User: The target is a type II toxin-antitoxin system RelE/ParE family toxin from Dyella.

Target sequence: MLYAVEYAPEAVDQLEALYAYLAYEAGLNVARSYIDGIQSYCEGLNLYPERGVRRDDIRPGLRITNHQSKTIVAFTIDHAALRVAILGIYHGGQDYEGDLRAKG

Starting minibinder: MAKFTREERRQLIAEFRQAVEEGRLPPFSAGRLMVALYRYVARKLAQEGLKEEAEEFAEEIIEVLEERGEEDSAAAVEEVYELVKERYFPNQ

The two are predicted to dock like this:
């Protein structure tokens, strides 16, 4: 495997909050399955990191993937360090563009 | 509306214990996930005035975390309960 996939603290917080929400609203099996799907996508970036759509207009180097039509995975690639940084996980129509732009 | 009944909360805890034992949790720390779950549920319980239930849920989750050796997460659950208590039950 060529790239190390790392989650920013904010992305971890967002995943944990999404898990808690789904576990409460839909049950632990639903929450586990959904989070596993997101993590599998993110881990797959270790081999094929140049996925998603580039959104340099929001933030230099930003890439966005719409996971299962409901979740946005925002990430960047550091080719020199062989790292992919997961910057955020946004669910259910959250304003991810505004959030990422304000931080950029 | 029968949201957050004692039976539903105990069933959720039992399902979580089973998932932990079977290795079915996401690769994130089980302790952090339990803290996040407690934070969400405790707020819901407190909004309904259910202080004893929030305290009981904290105790049950702390027991699971201590069984796993996750002392930092157990302390975090206690801290969350204290913040919820301060916010929603300030003279108690």
């Amino acid at each position: 495997m060529l790239y190390a996939v790392e989650y920013a603290p904010e992305a971890v917080d967002q995943l944990e909050a999404l898990y808690a929400y789904l576990a409460y609203e839909a049950g632990l099996n639903v929450a586990r399955s959904y989070i596993d799907g997101i993590q599998s996508y993110c881990e797959g970036l270790n081999l094929y990191p140049e996925r998603g759509v580039r959104r340099d207009d929001i933030r230099p180097g930003l890439r966005i993937t719409n996971h299962q039509s409901k979740t946005i995975v925002a990430f960047t690639i550091d080719h020199a360090a062989l790292r992919v940084a997961i910057l955020g996980i946004y669910h259910g129509g959250q304003d991810y563009e505004g959030d990422l732009r304000a931080k950029g | 509306m029968a949201k957050f009944t004692r039976e539903e909360r105990r069933q959720l805890i039992a399902e979580f214990r089973q998932a932990v034992e079977e290795g079915r949790l996401p690769p994130f720390s089980a302790g952090r996930l339990m803290v996040a779950l407690y934070r969400y549920v405790a707020r819901k319980l407190a909004q309904e005035g259910l202080k004893e239930e929030a305290e009981e849920f904290a105790e049950e989750i702390i027991e699971v975390l201590e069984e796993r050796g996750e002392e930092d997460s157990a302390a975090a659950v206690e801290e969350v309960y204290e913040l919820v208590k301060e916010r929603y039950f300030p003279n108690q």

Expert: All structures and binding changes discussed here are computational predictions, not measurements.

User: Is the binder replacement P27V neutral for binding?

Expert: No, it is predicted to be beneficial, and this becomes the best design so far. The loop proline rests against target Q39, which valine only grazes. That contact doesn't explain the gain, though removing proline's ring may let the loop settle more comfortably.

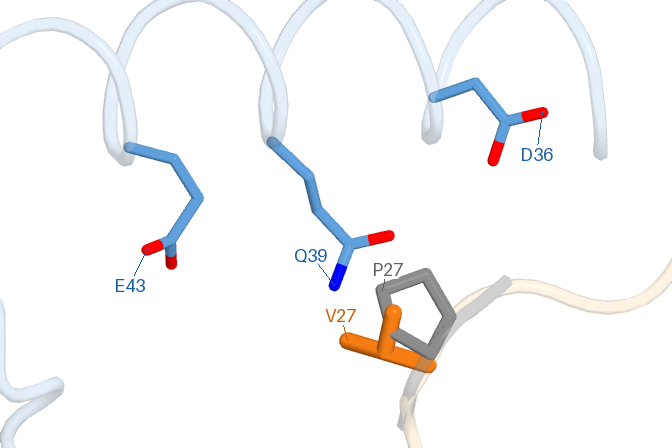
P27V near target D36, Q39 and E43, with the old side chain gray, the new one orange and target residues blue. In every panel, a dashed line is a polar contact in that particular model; the text follows the consensus of the predictions, so the two can differ.

User: Is binding preserved if F28S and L33F are added?

Expert: No, predicted binding falls sharply. Binder F28, in the loop, lies against target V12, L15 and Q39, while L33 in helix 2 meets target E16 and Y19. The variant cannot be placed reliably on the target. Losing a hydrophobic ring, crowding the helix face, or both could be responsible.

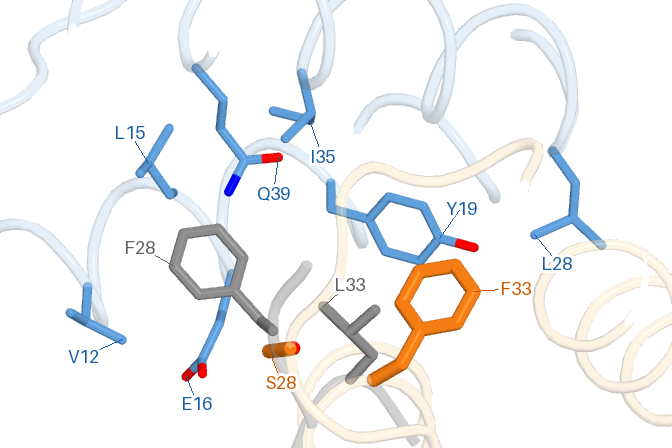
F28S and L33F laid onto the earlier design's pose, near target V12, L15, E16 and Y19.

User: Characterise the binding outcome of R32K in the binder.

Expert: Predicted binding is impaired. From helix 2, arginine forms salt bridges with target D13 and E16. Lysine keeps the D13 bridge but merely rests against E16, perhaps because its compact charged tip cannot span both acids.

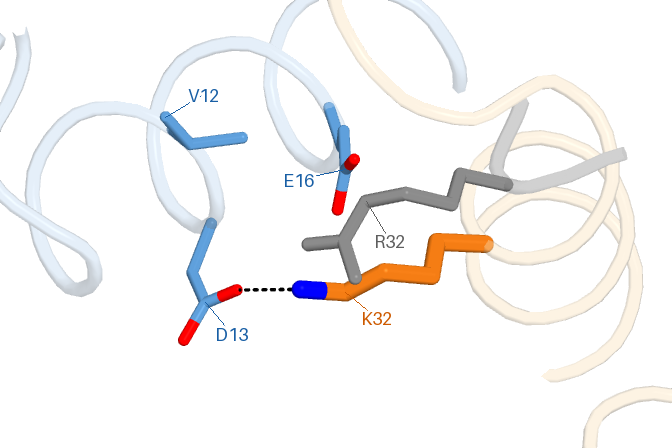
Binder R32K beside target V12, D13 and E16.

User: Does Y40K make the binder less sticky toward the target?

Expert: Yes, much less sticky in the prediction. Binder Y40, on helix 2, nestles against target Y21 and Y24 and hydrogen-bonds to E25. With lysine there is no dependable bound arrangement, suggesting that a positive charge near E25 cannot substitute for aromatic packing.

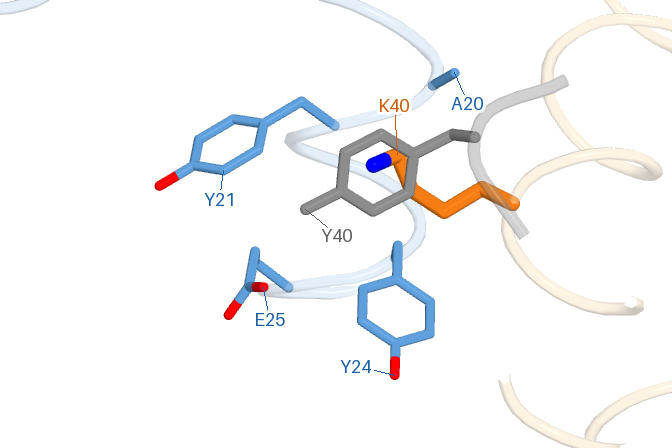
Y40K beside target A20, Y21, Y24 and E25.

User: What do the binder replacements R32E and K44I do to affinity?

Expert: They reduce predicted affinity. On helix 2, position 32 loses its salt bridges and brings a negative charge close to target E16, while position 44 touches target Y24 as either residue. Repulsion is a plausible cause, although neither replacement is tested alone.

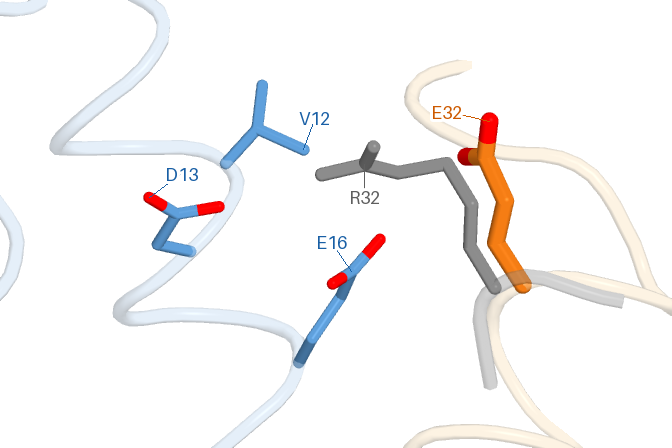
Binder R32E beside target V12, D13 and E16.

User: Is E15N with L33F a neutral change?

Expert: No, it is predicted to be strongly detrimental. Position 15 in helix 1 stays against target L28. Binder F33 keeps target Y19, leaves E16 and reaches A20, A23 and L28. Elsewhere, binder F16, P26 and F28 lose target L28, I35 and V12 respectively, though F28 gains E16 and Y19. The bigger side chain may displace its neighbors, but E15N could also contribute.

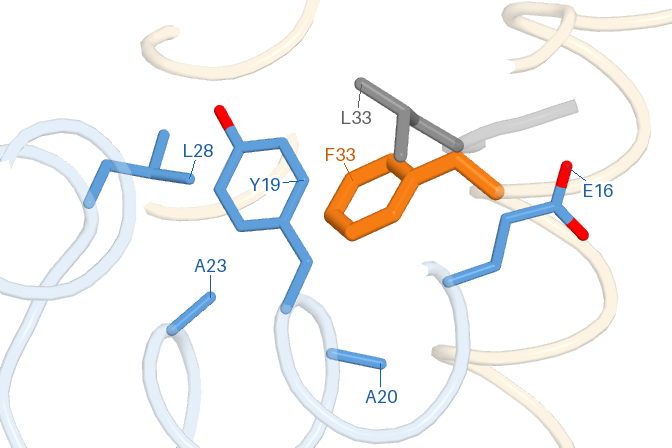
L33F among target E16, Y19, A20, A23 and L28.

User: Does a design with L33H and Y40W preserve binding?

Expert: No, modelled binding is greatly reduced, leaving no trustworthy picture of the new contacts. Histidine adds polarity where leucine meets target E16 and Y19. Tryptophan is bulkier than tyrosine and lacks its hydroxyl for bonding to target E25. Either could upset the fit of helix 2.

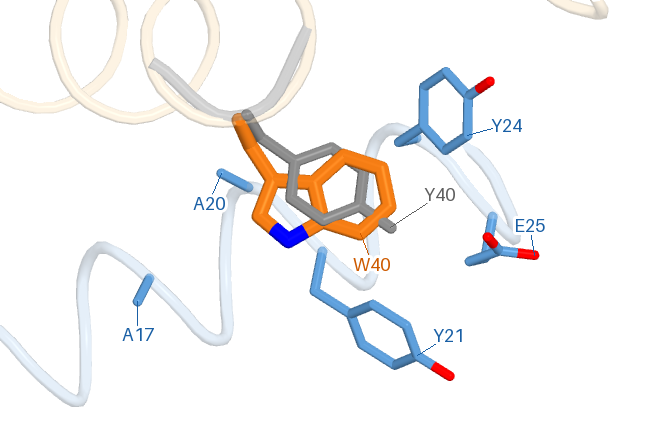
Y40W near target A20, Y21, Y24 and E25.

User: How would you characterise binding with binder R32Y?

Expert: It is predicted to be severely impaired. The salt bridges to target D13 and E16 vanish, and tyrosine only brushes E16. Binder F16 also loses target L28, and binder P26 loses target Y19 and I35. A rigid, uncharged ring seems poorly suited to this acidic patch.

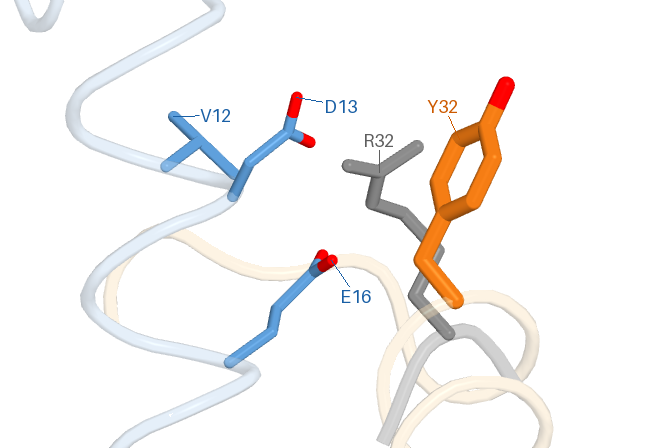
Binder R32Y beside target V12, D13 and E16.

User: With R24E and F28W, does the binder become less sticky?

Expert: Yes, it is computed to be less sticky. Binder R24, in the loop, hydrogen-bonds to target N29 and makes a backbone hydrogen bond with target R32, whereas glutamate finds no lasting partner. Binder W28 meets target I35 in place of V12, L15 and Q39. The lost bonds and the relocated ring could both matter.

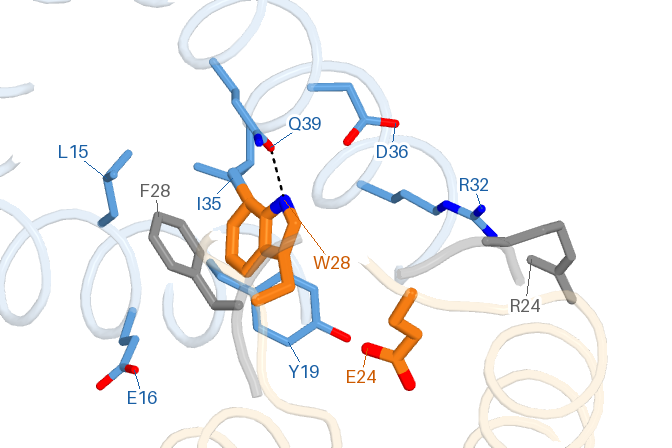
R24E and F28W near target L15, R32, I35 and Q39.

User: What happens to affinity with F16E and Y40R?

Expert: Expected affinity drops steeply, and the binder's placement becomes uncertain. F16 in helix 1 normally covers target Y19 and L28, and binder Y40 sits against target Y21 and Y24. Charged side chains probably suit these largely nonpolar surfaces poorly, though their separate effects are unknown.

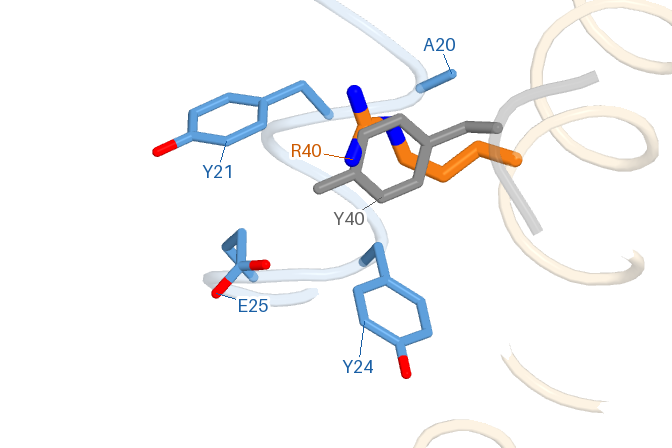
Y40R beside target A20, Y21, Y24 and E25.

User: Are F4W and A36N together neutral for binding?

Expert: No, the prediction is strongly unfavorable. In the binder's opening loop, W4 keeps target Y24 and adds A23. On helix 2, N36 stays against target E16 and adds a hydrogen bond to it. These gains don't explain the loss, although asparagine may be cramped where alanine fits.

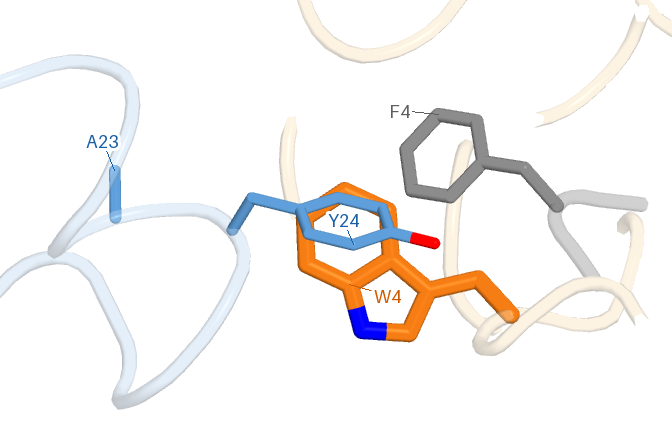
F4W beside target A23 and Y24.

User: Is binding preserved with A30L and R32K in the binder?

Expert: It is predicted to be preserved and improved, so both join P27V in the best design so far. Position 30, on helix 2, has no stable target contact before or after, and K32 again keeps only the salt bridge to target D13. Elsewhere, binder L12 gains target A23, and binder E15 gains a hydrogen bond to target Y19 and a salt bridge to target R32, while binder F16 and P26 lose contacts. Since R32K alone is unfavorable, A30L appears to make the difference, possibly by shifting how the helices sit.

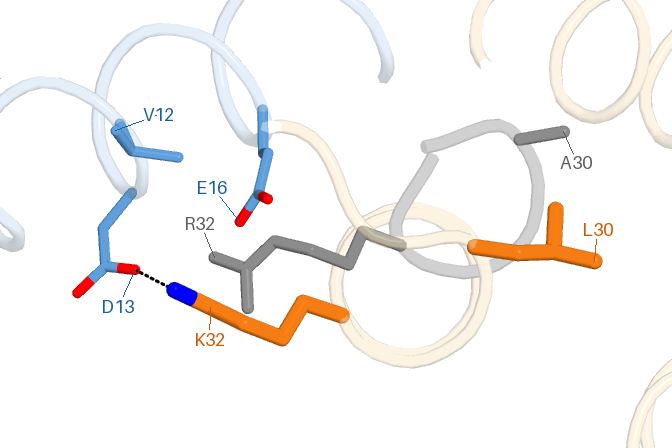
Binder A30L and R32K with target V12, D13 and E16.

User: Characterise the effect of adding Q92E.

Expert: Computed binding improves, and the replacement is carried forward. This is the binder's last residue, and neither side chain holds on to the target, so contacts offer no explanation. A longer-range electrostatic effect is possible.

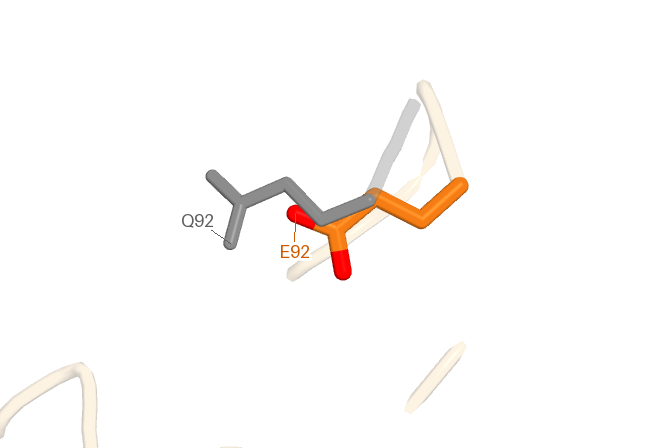
Q92E, with no target residue close enough to be drawn.

User: Do F16M and L25F make that design less sticky?

Expert: No, it is predicted to become stickier, and both enter the best design so far. In helix 1, methionine keeps phenylalanine's contacts with target Y19, A20 and A23. In the loop, F25 retains target Y19 and I35 and exchanges Q39 for R32 and D36. Binder S29 gains a backbone hydrogen bond to target E16, while binder E15 and A19 let go of target Y19. Flexible methionine may make room for the broader ring, but neither replacement can be credited alone.

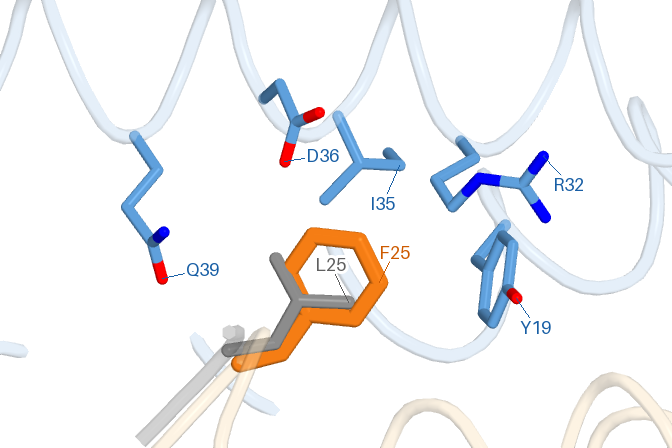
L25F among target Y19, R32, I35, D36 and Q39.

User: What does E15Q do to affinity?

Expert: It leaves predicted affinity about the same and is not kept. Both side chains reach from helix 1 to target L28, suggesting that in this design their similar shape matters more than charge.

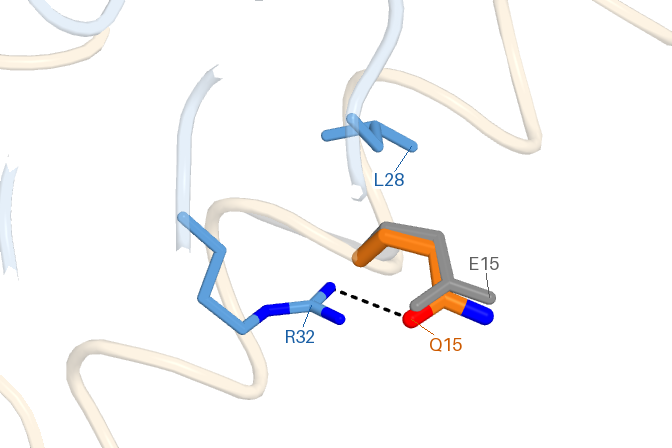
E15Q beside target L28 and R32.

User: Is F28Y neutral as far as binding goes?

Expert: No, it is modelled as highly detrimental. The loop phenylalanine fits among target L15, E16, Y19 and I35, whereas tyrosine meets V12 instead. Binder F25 also loses target R32 and D36, and binder V27 loses target Y7. The added hydroxyl may be hard to bury in this mostly hydrophobic site, pushing the loop out of position.

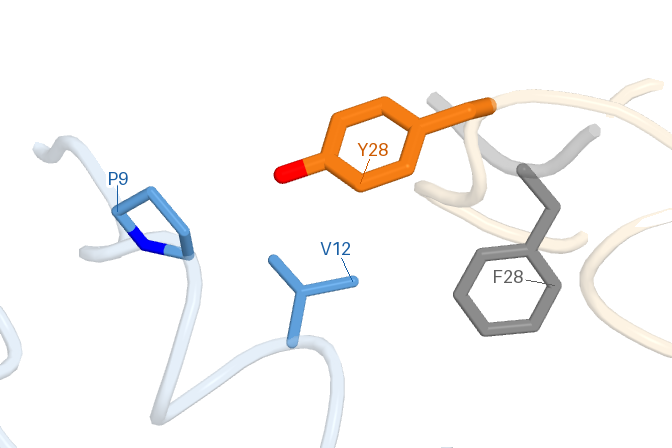
F28Y near target P9 and V12, with the old binder laid onto the new pose.

User: Is binding preserved with M16Q and L33K?

Expert: No, it is expected to be far weaker, and no reliable complex emerges. Binder M16 covers target Y19, A20 and A23, and binder L33 meets target E16 and Y19. Making both polar probably weakens the hydrophobic contact of the two helices around Y19, even with an acid nearby for lysine.

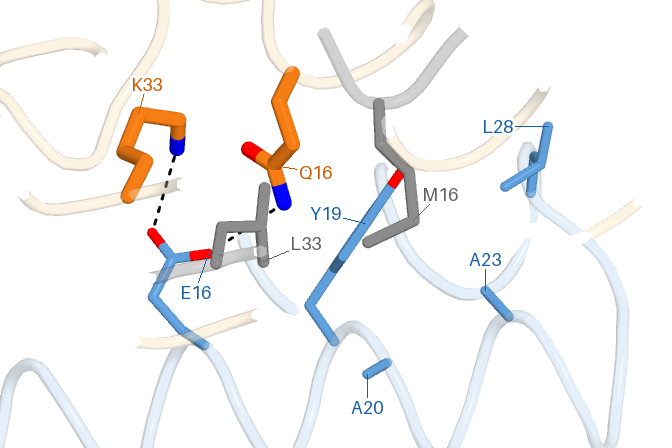
M16Q and L33K near target E16, Y19, A20 and A23.

User: Describe the binding outcome of A36G.

Expert: Predicted binding is badly impaired. This helix 2 alanine lightly touches target E16, A17 and A20, while glycine skims only A20, and binder F25 loses target D36. The methyl group may fill a tight gap, and glycine may also loosen the helix.

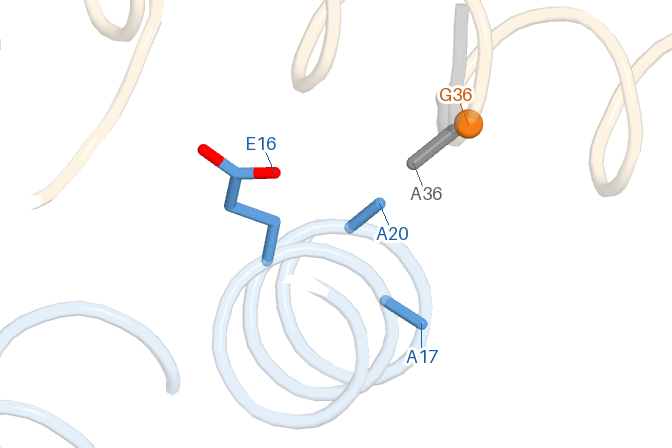
A36G opposite target E16, A17 and A20.

User: Which design is best overall?

Expert: The one carrying F16M, L25F, P27V, A30L, R32K and Q92E. It is predicted to bind far better than the starting design, and its interface is modelled with confidence.

Final sequence: MAKFTREERRQLIAEMRQAVEEGRFPVFSLGKLMVALYRYVARKLAQEGLKEEAEEFAEEIIEVLEERGEEDSAAAVEEVYELVKERYFPNE

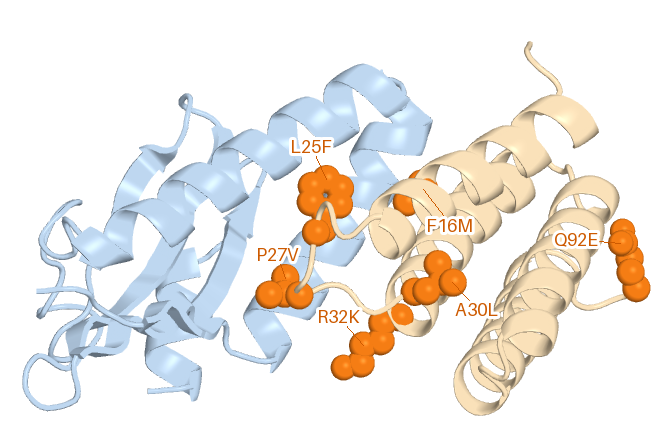
The final complex, with the target pale blue, the binder pale orange and side chains that differ from the start as orange spheres.

User: What does this target want from a binder?

Expert: The predictions favor hydrophobic side chains around target Y19, supplied by binder M16, F25, F28 and L33. Both loop phenylalanines also reach target I35, and binder V27 covers target Y7 and V12. Along helix 2, they favor a positive residue at 32 facing target D13 and E16, a small alanine at 36, and tyrosine at 40 to meet target Y21 and Y24 and hydrogen-bond to E25. Binder F4, V41 and K44 also gather around target Y24.

They disfavor tyrosine at binder position 28 or 32, glycine at 36 and lysine at 40. Designs with polar residues at 16 or 33, phenylalanine at 33, serine or tryptophan at 28, or glutamate at 32 also fare worse, though that evidence comes from paired replacements. Extra contacts do not guarantee better predicted binding, and positions that make none, such as 30 and 92, can still help.